# A minibinder against a transketolase C-terminal domain-containing protein

The starting design is a 90-residue minibinder that sets its strands against a transketolase C-terminal domain-containing protein from Pseudomonadota.

Target sequence: MDVLSNRYANWPGEYDYKFELGKAKLLRNGKDVLVIASGFMTMRALEVADQLRADNVDVAVLHVPTIKPLDDATILAQVKRLDRVVVVAENHSVIGGLGEATASLLLRAGVAPTFRQIALPDAFLDAGALPTLHDRYGISTDAMARRIRSWL

Starting design: YEVIFRFELDEAFGIDPDDDSYDFSLFIMQEDGPDPETANVIAKDLTIPVTRDGLKFIAIVDASELKSKYLNLLMVVNGELLAVSEVTVN

Binder strand 1 runs beside target Tyr15 to Phe19, with several hydrophobic side chains gathered around Phe19. Strand 7 hydrogen-bonds to the backbone of target Gly39 and, with strands 2 and 6, covers a patch around target Leu27 and Met43.

All structures and binding outcomes here are computed predictions, untested by experiment. Each design is compared with the parent sequence, meaning the best one so far.

## Strands 7 and 2

Problem: Binder Val87, on strand 7, only grazes target Tyr17. What does V87S do?

Solution: The design scores level with the parent sequence, so Val87 stays. Serine makes no steady contact and the binder shifts, bringing its Ile4 against target Tyr8 and its Glu86 into a backbone hydrogen bond with target Lys18. Such a light valine contact probably leaves little to lose.

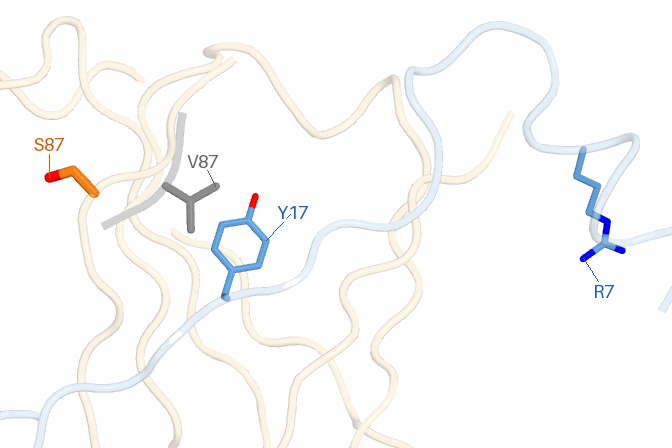
V87S near target Arg7 and Tyr17, with the old side chain gray, the new one orange and target residues blue. Dashes in these pictures mark polar contacts in a single prediction; a bond that most other predictions lack is treated as absent in the text.

Problem: On the same strand, binder Leu82 brushes target His63. How does the shorter side chain of L82V fare?

Solution: Predicted binding is about the same, and the change is dropped. Valine has no stable contact, while binder Asn90 gains a backbone hydrogen bond to target Tyr15. Position 82 seems peripheral.

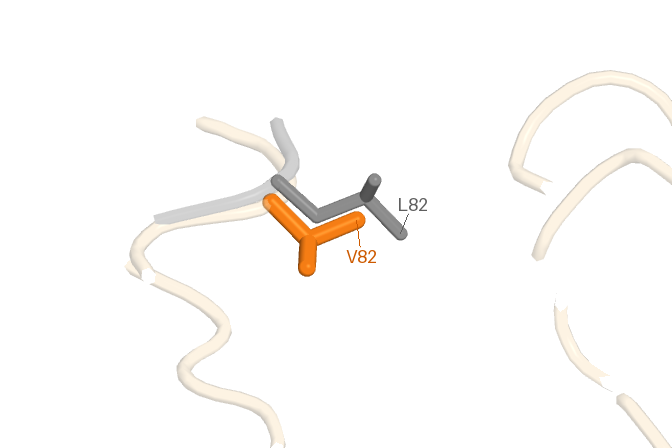
L82V, with no target residue close enough to be drawn.

Problem: Binder Glu31, on strand 2, just reaches target Leu27. What follows from E31Y?

Solution: This design comes out ahead in the prediction and becomes the parent sequence. Tyrosine rests on target Leu27 and hydrogen-bonds to its backbone. An aromatic ring likely suits leucine better than a carboxylate does, while the hydroxyl can still serve a polar backbone group.

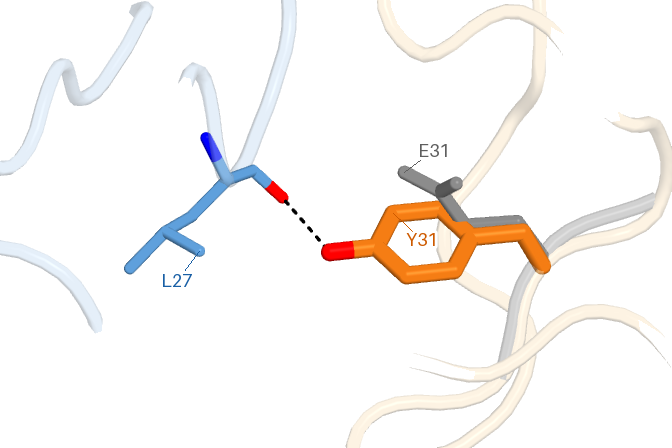
E31Y beside target Leu27.

## Along the target strand from Gly13 to Glu20

Problem: Binder Leu66 lies in a loop with no lasting target contact. Does L66V matter?

Solution: The prediction hardly moves, so leucine remains. Valine makes no lasting contact either, which probably explains the tie.

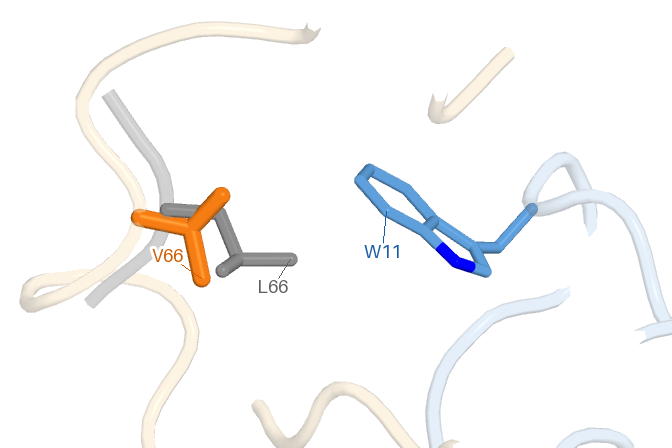
L66V near target Trp11.

Problem: Binder Arg6, on strand 1, forms salt bridges with target Glu14 and Asp16 and backbone hydrogen bonds with target Tyr15 and Tyr17. What happens with R6H?

Solution: The design scores about even with the parent sequence, which keeps Arg6. Histidine, shorter and mostly uncharged, loses those interactions and only skims target Tyr8. The contacts do not explain why this costs so little.

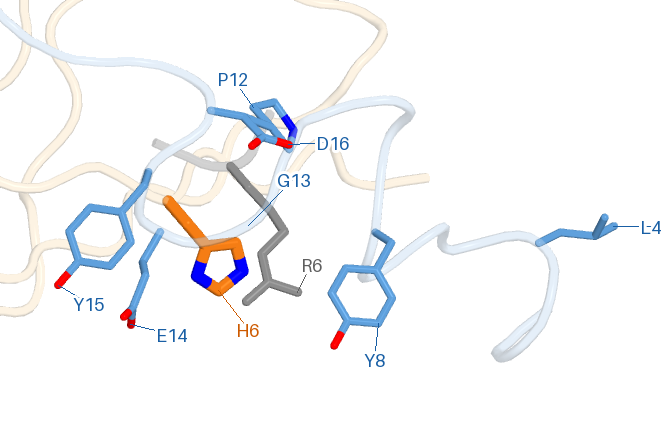
R6H with target Leu4, Tyr8 and Pro12 through Asp16.

Problem: Binder Ala83, within strand 7, sits against target Phe19. How does A83P compare?

Solution: It is expected to be a far weaker binder, and alanine stays. Proline still meets target Phe19, but the pose shifts. Binder Leu81 loses its backbone bond to target Gly39, and binder Val84 leaves target Lys25 and Leu27. New contacts with target Leu46 and Trp11 do not compensate. With a constrained backbone and no amide hydrogen, proline probably distorts the strand.

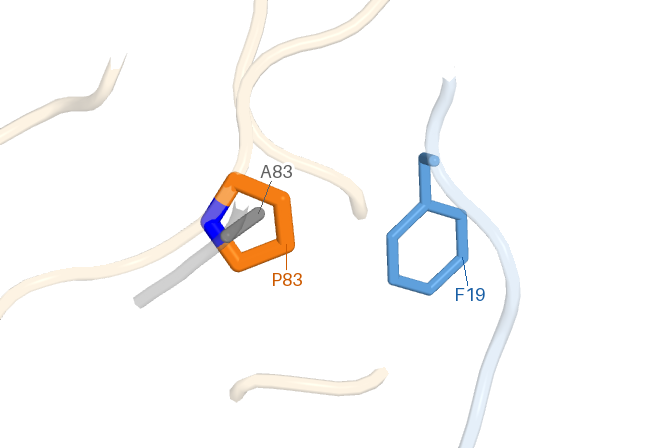
A83P beside target Phe19.

Problem: Tyr1, at the binder's amino terminus, lightly touches target Arg7. What does removing its side chain with Y1G do?

Solution: The design scores above the parent sequence, and Y1G is carried forward. Glycine merely grazes target Trp11, so the contacts offer no clear reason. A smaller, more flexible terminus may let strand 1 settle more easily.

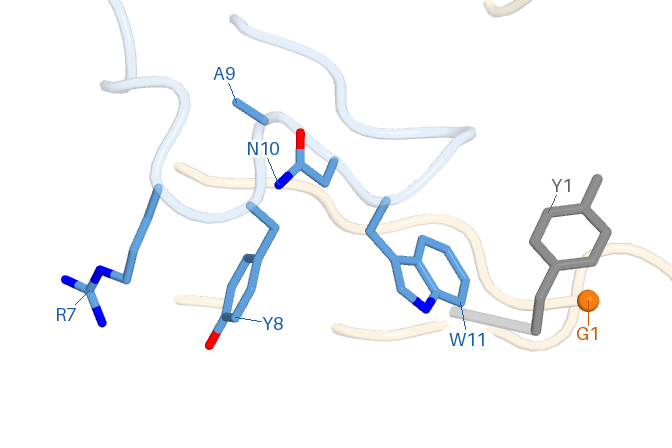
Y1G near target Arg7 through Trp11.

Problem: Binder Phe5, on strand 1, lies against target Tyr15 and Tyr17. What is the effect of F5L?

Solution: The two designs tie in the prediction, and Phe5 is retained. Leucine only brushes target Tyr17. Binder Val3 and Ile4 lose contacts along target Gly13 to Tyr15, while binder Ile60 gains one with target Tyr8, perhaps offsetting the losses.

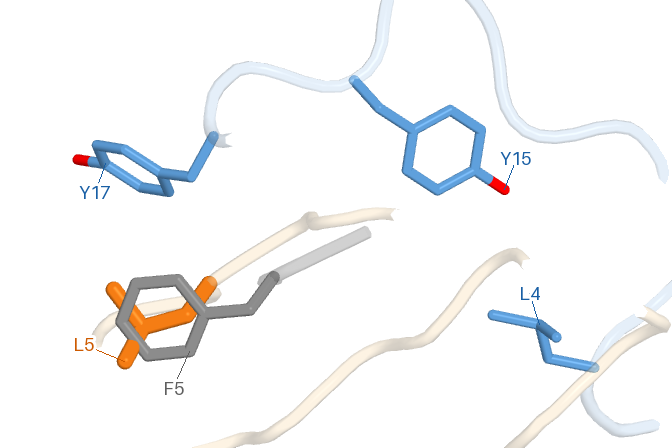
F5L with target Leu4, Tyr15 and Tyr17.

Problem: From a loop, binder Phe13 covers target Phe19 and Leu21. How does F13A turn out?

Solution: Expected binding is essentially unchanged, and the parent sequence stands. Alanine holds no steady contact, so the ring appears dispensable, possibly because other binder residues also cover target Phe19.

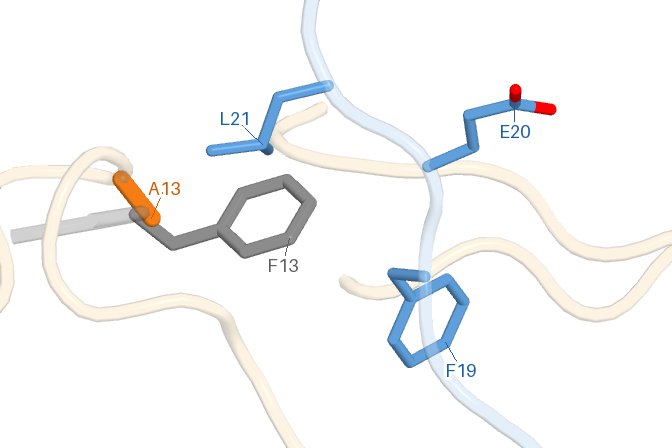
F13A with target Phe19, Glu20 and Leu21.

## The patches around target Leu27 and Phe19

Problem: Binder Val84, on strand 7, contacts target Lys25 and Leu27. What does the larger side chain of V84F bring?

Solution: The design comes out behind in the prediction and is set aside. Phenylalanine keeps target Lys25 but loses Leu27. Binder Tyr31, Pro36 and Glu37 also lose packing against target Leu27, Leu26 and Arg81, respectively. The ring may wedge this region apart, outweighing a new contact with target Leu46 and a salt bridge from binder Glu86 to target Lys25.

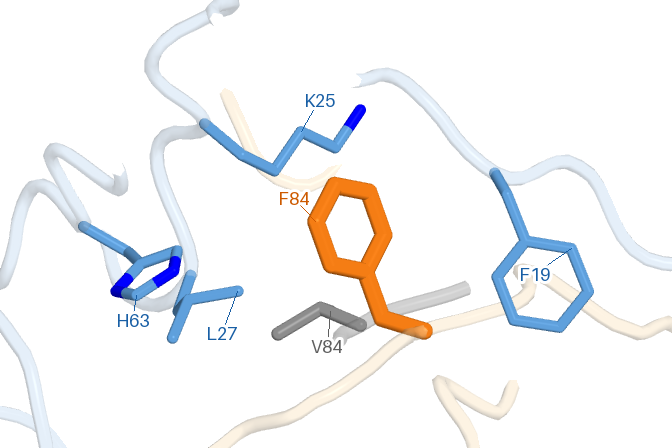
V84F among target Phe19, Lys25, Leu27 and His63.

Problem: Binder Phe7, on strand 1, rests on target Tyr17 and Phe19, while binder Leu26, on strand 2, has no steady target contact. What do F7Y and L26N do together?

Solution: The pair scores far below the parent sequence, and neither change is kept. The binder cannot be placed reliably, so no contacts can be read. The added hydroxyl might be buried without a partner, or asparagine might destabilize the binder's fold, but the two effects cannot be separated.

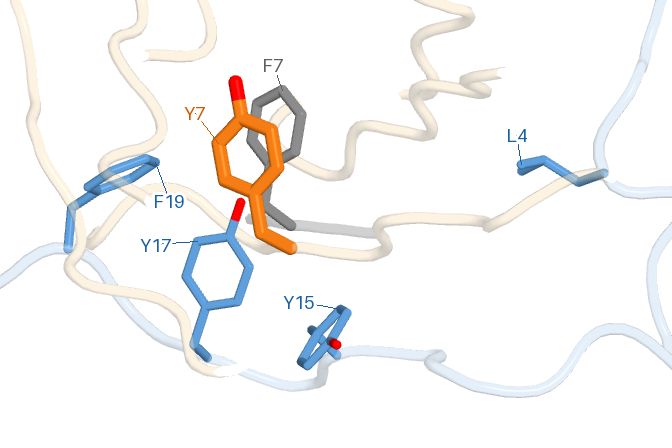
F7Y with target Leu4, Tyr15, Tyr17 and Phe19.

Problem: Binder Leu73, on strand 6, makes glancing contact with target Tyr17 and Phe19. Where does L73I rank?

Solution: It scores on a par with the parent sequence and is not adopted. Isoleucine settles against target Tyr17, suggesting that either hydrophobic shape fits.

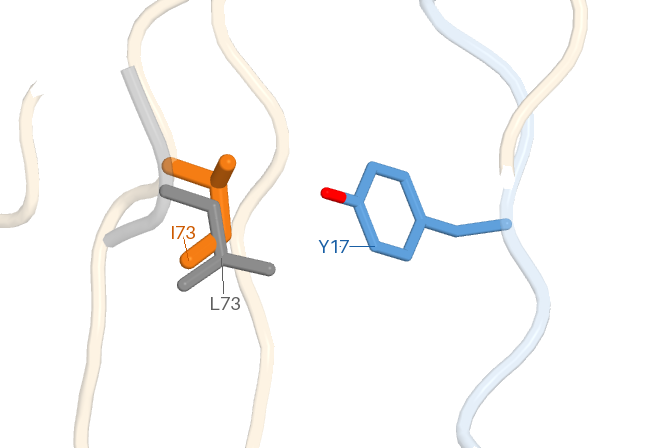
L73I beside target Tyr17.

Problem: Binder Met29, on strand 2, spans target Leu27 and Leu46. What comes of M29Q?

Solution: A weaker binder is expected, so methionine stays. Glutamine hydrogen-bonds to the backbone of target Leu27 but gives up the packing. Binder Tyr31 and Leu74 also stop packing against that leucine. Target Asp50 loses its salt bridge to binder Lys44 and lies near the like-charged binder Asp45. A polar amide probably suits this greasy patch poorly.

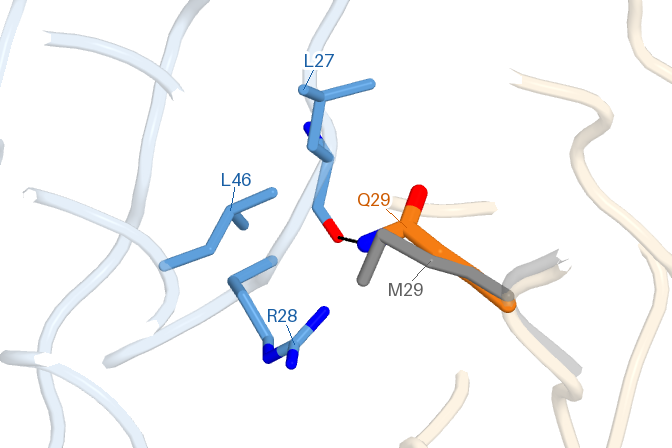
M29Q with target Leu27, Arg28 and Leu46.

## Strand 1 and nearby loops

Problem: Binder Phe7 contacts target Tyr17 and Phe19, and binder Val89, in the terminal loop, contacts target Tyr15. What do F7L and V89L do together?

Solution: The design is expected to be a stronger binder, and both changes are carried forward. Binder Leu7 keeps both aromatic partners, while Leu89 reaches target Trp11 as well as Tyr15. Binder Glu8 and Asp10 gain backbone hydrogen bonds with target Phe19, and binder Arg6 lies against target Glu14. Longer strand pairing and wider hydrophobic coverage may outweigh the loss of two contacts, binder Lys44 with target Asp50 and binder Leu74 with target Met43. Neither change can be credited alone.

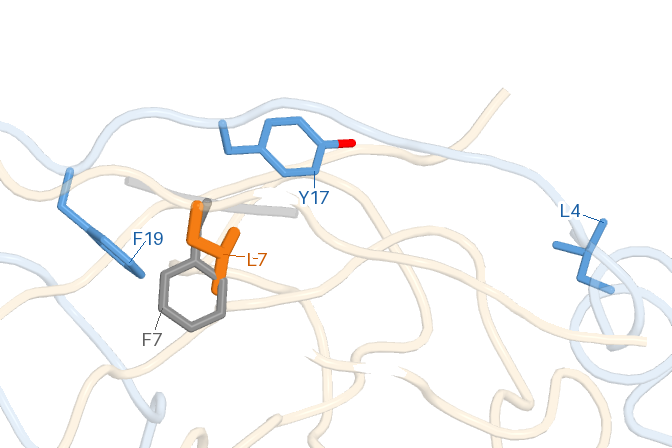
F7L with target Leu4, Tyr17 and Phe19.

Problem: Binder Phe13 now touches target Phe19, Glu20 and Leu21. What happens when F13K puts a positive charge there?

Solution: The prediction is a draw, and Phe13 remains. Lysine contacts target Leu21 without forming a salt bridge to Glu20. Binder Asp10 and Leu73 lose interactions with target Phe19, while other binder residues gain contacts with target Pro12, Glu20 and Leu21. As with alanine, the position seems tolerant.

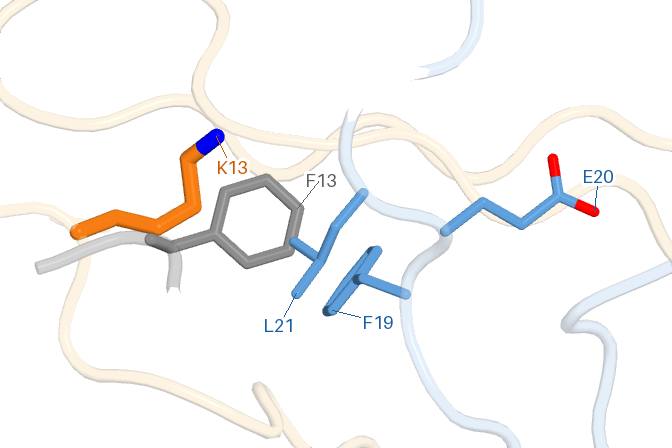
F13K with target Phe19, Glu20 and Leu21.

## The whole interface

The best design carries Y1G, F7L, E31Y and V89L. It comes out far ahead of the start in the prediction, with a confidently modelled interface.

Final sequence: GEVIFRLELDEAFGIDPDDDSYDFSLFIMQYDGPDPETANVIAKDLTIPVTRDGLKFIAIVDASELKSKYLNLLMVVNGELLAVSEVTLN

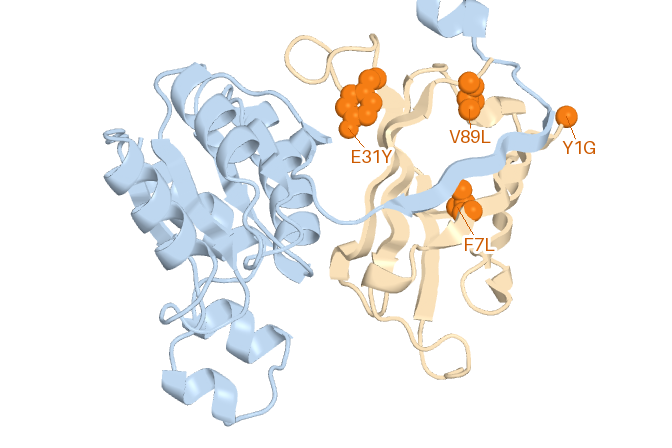
The final complex, with the target pale blue, the binder pale orange and side chains that differ from the start as orange spheres.

The predictions favor a binder whose strand 1 pairs its backbone along target Gly13 to Phe19, with hydrophobic side chains covering the target's aromatic rings. Leucines at binder positions 7 and 89 work well together, and glycine is preferred to tyrosine at position 1. Around target Leu27 and Met43, the favored binder residues are a nonpolar Met29, a Tyr31 that both packs and hydrogen-bonds, and a compact Val84, with Leu81 bonded to target Gly39.

Binder positions 5, 6, 13, 66, 73, 82 and 87 tolerate the changes tried. The predictions argue against proline at 83, a bulky ring at 84, a polar amide at 29, and F7Y combined with L26N.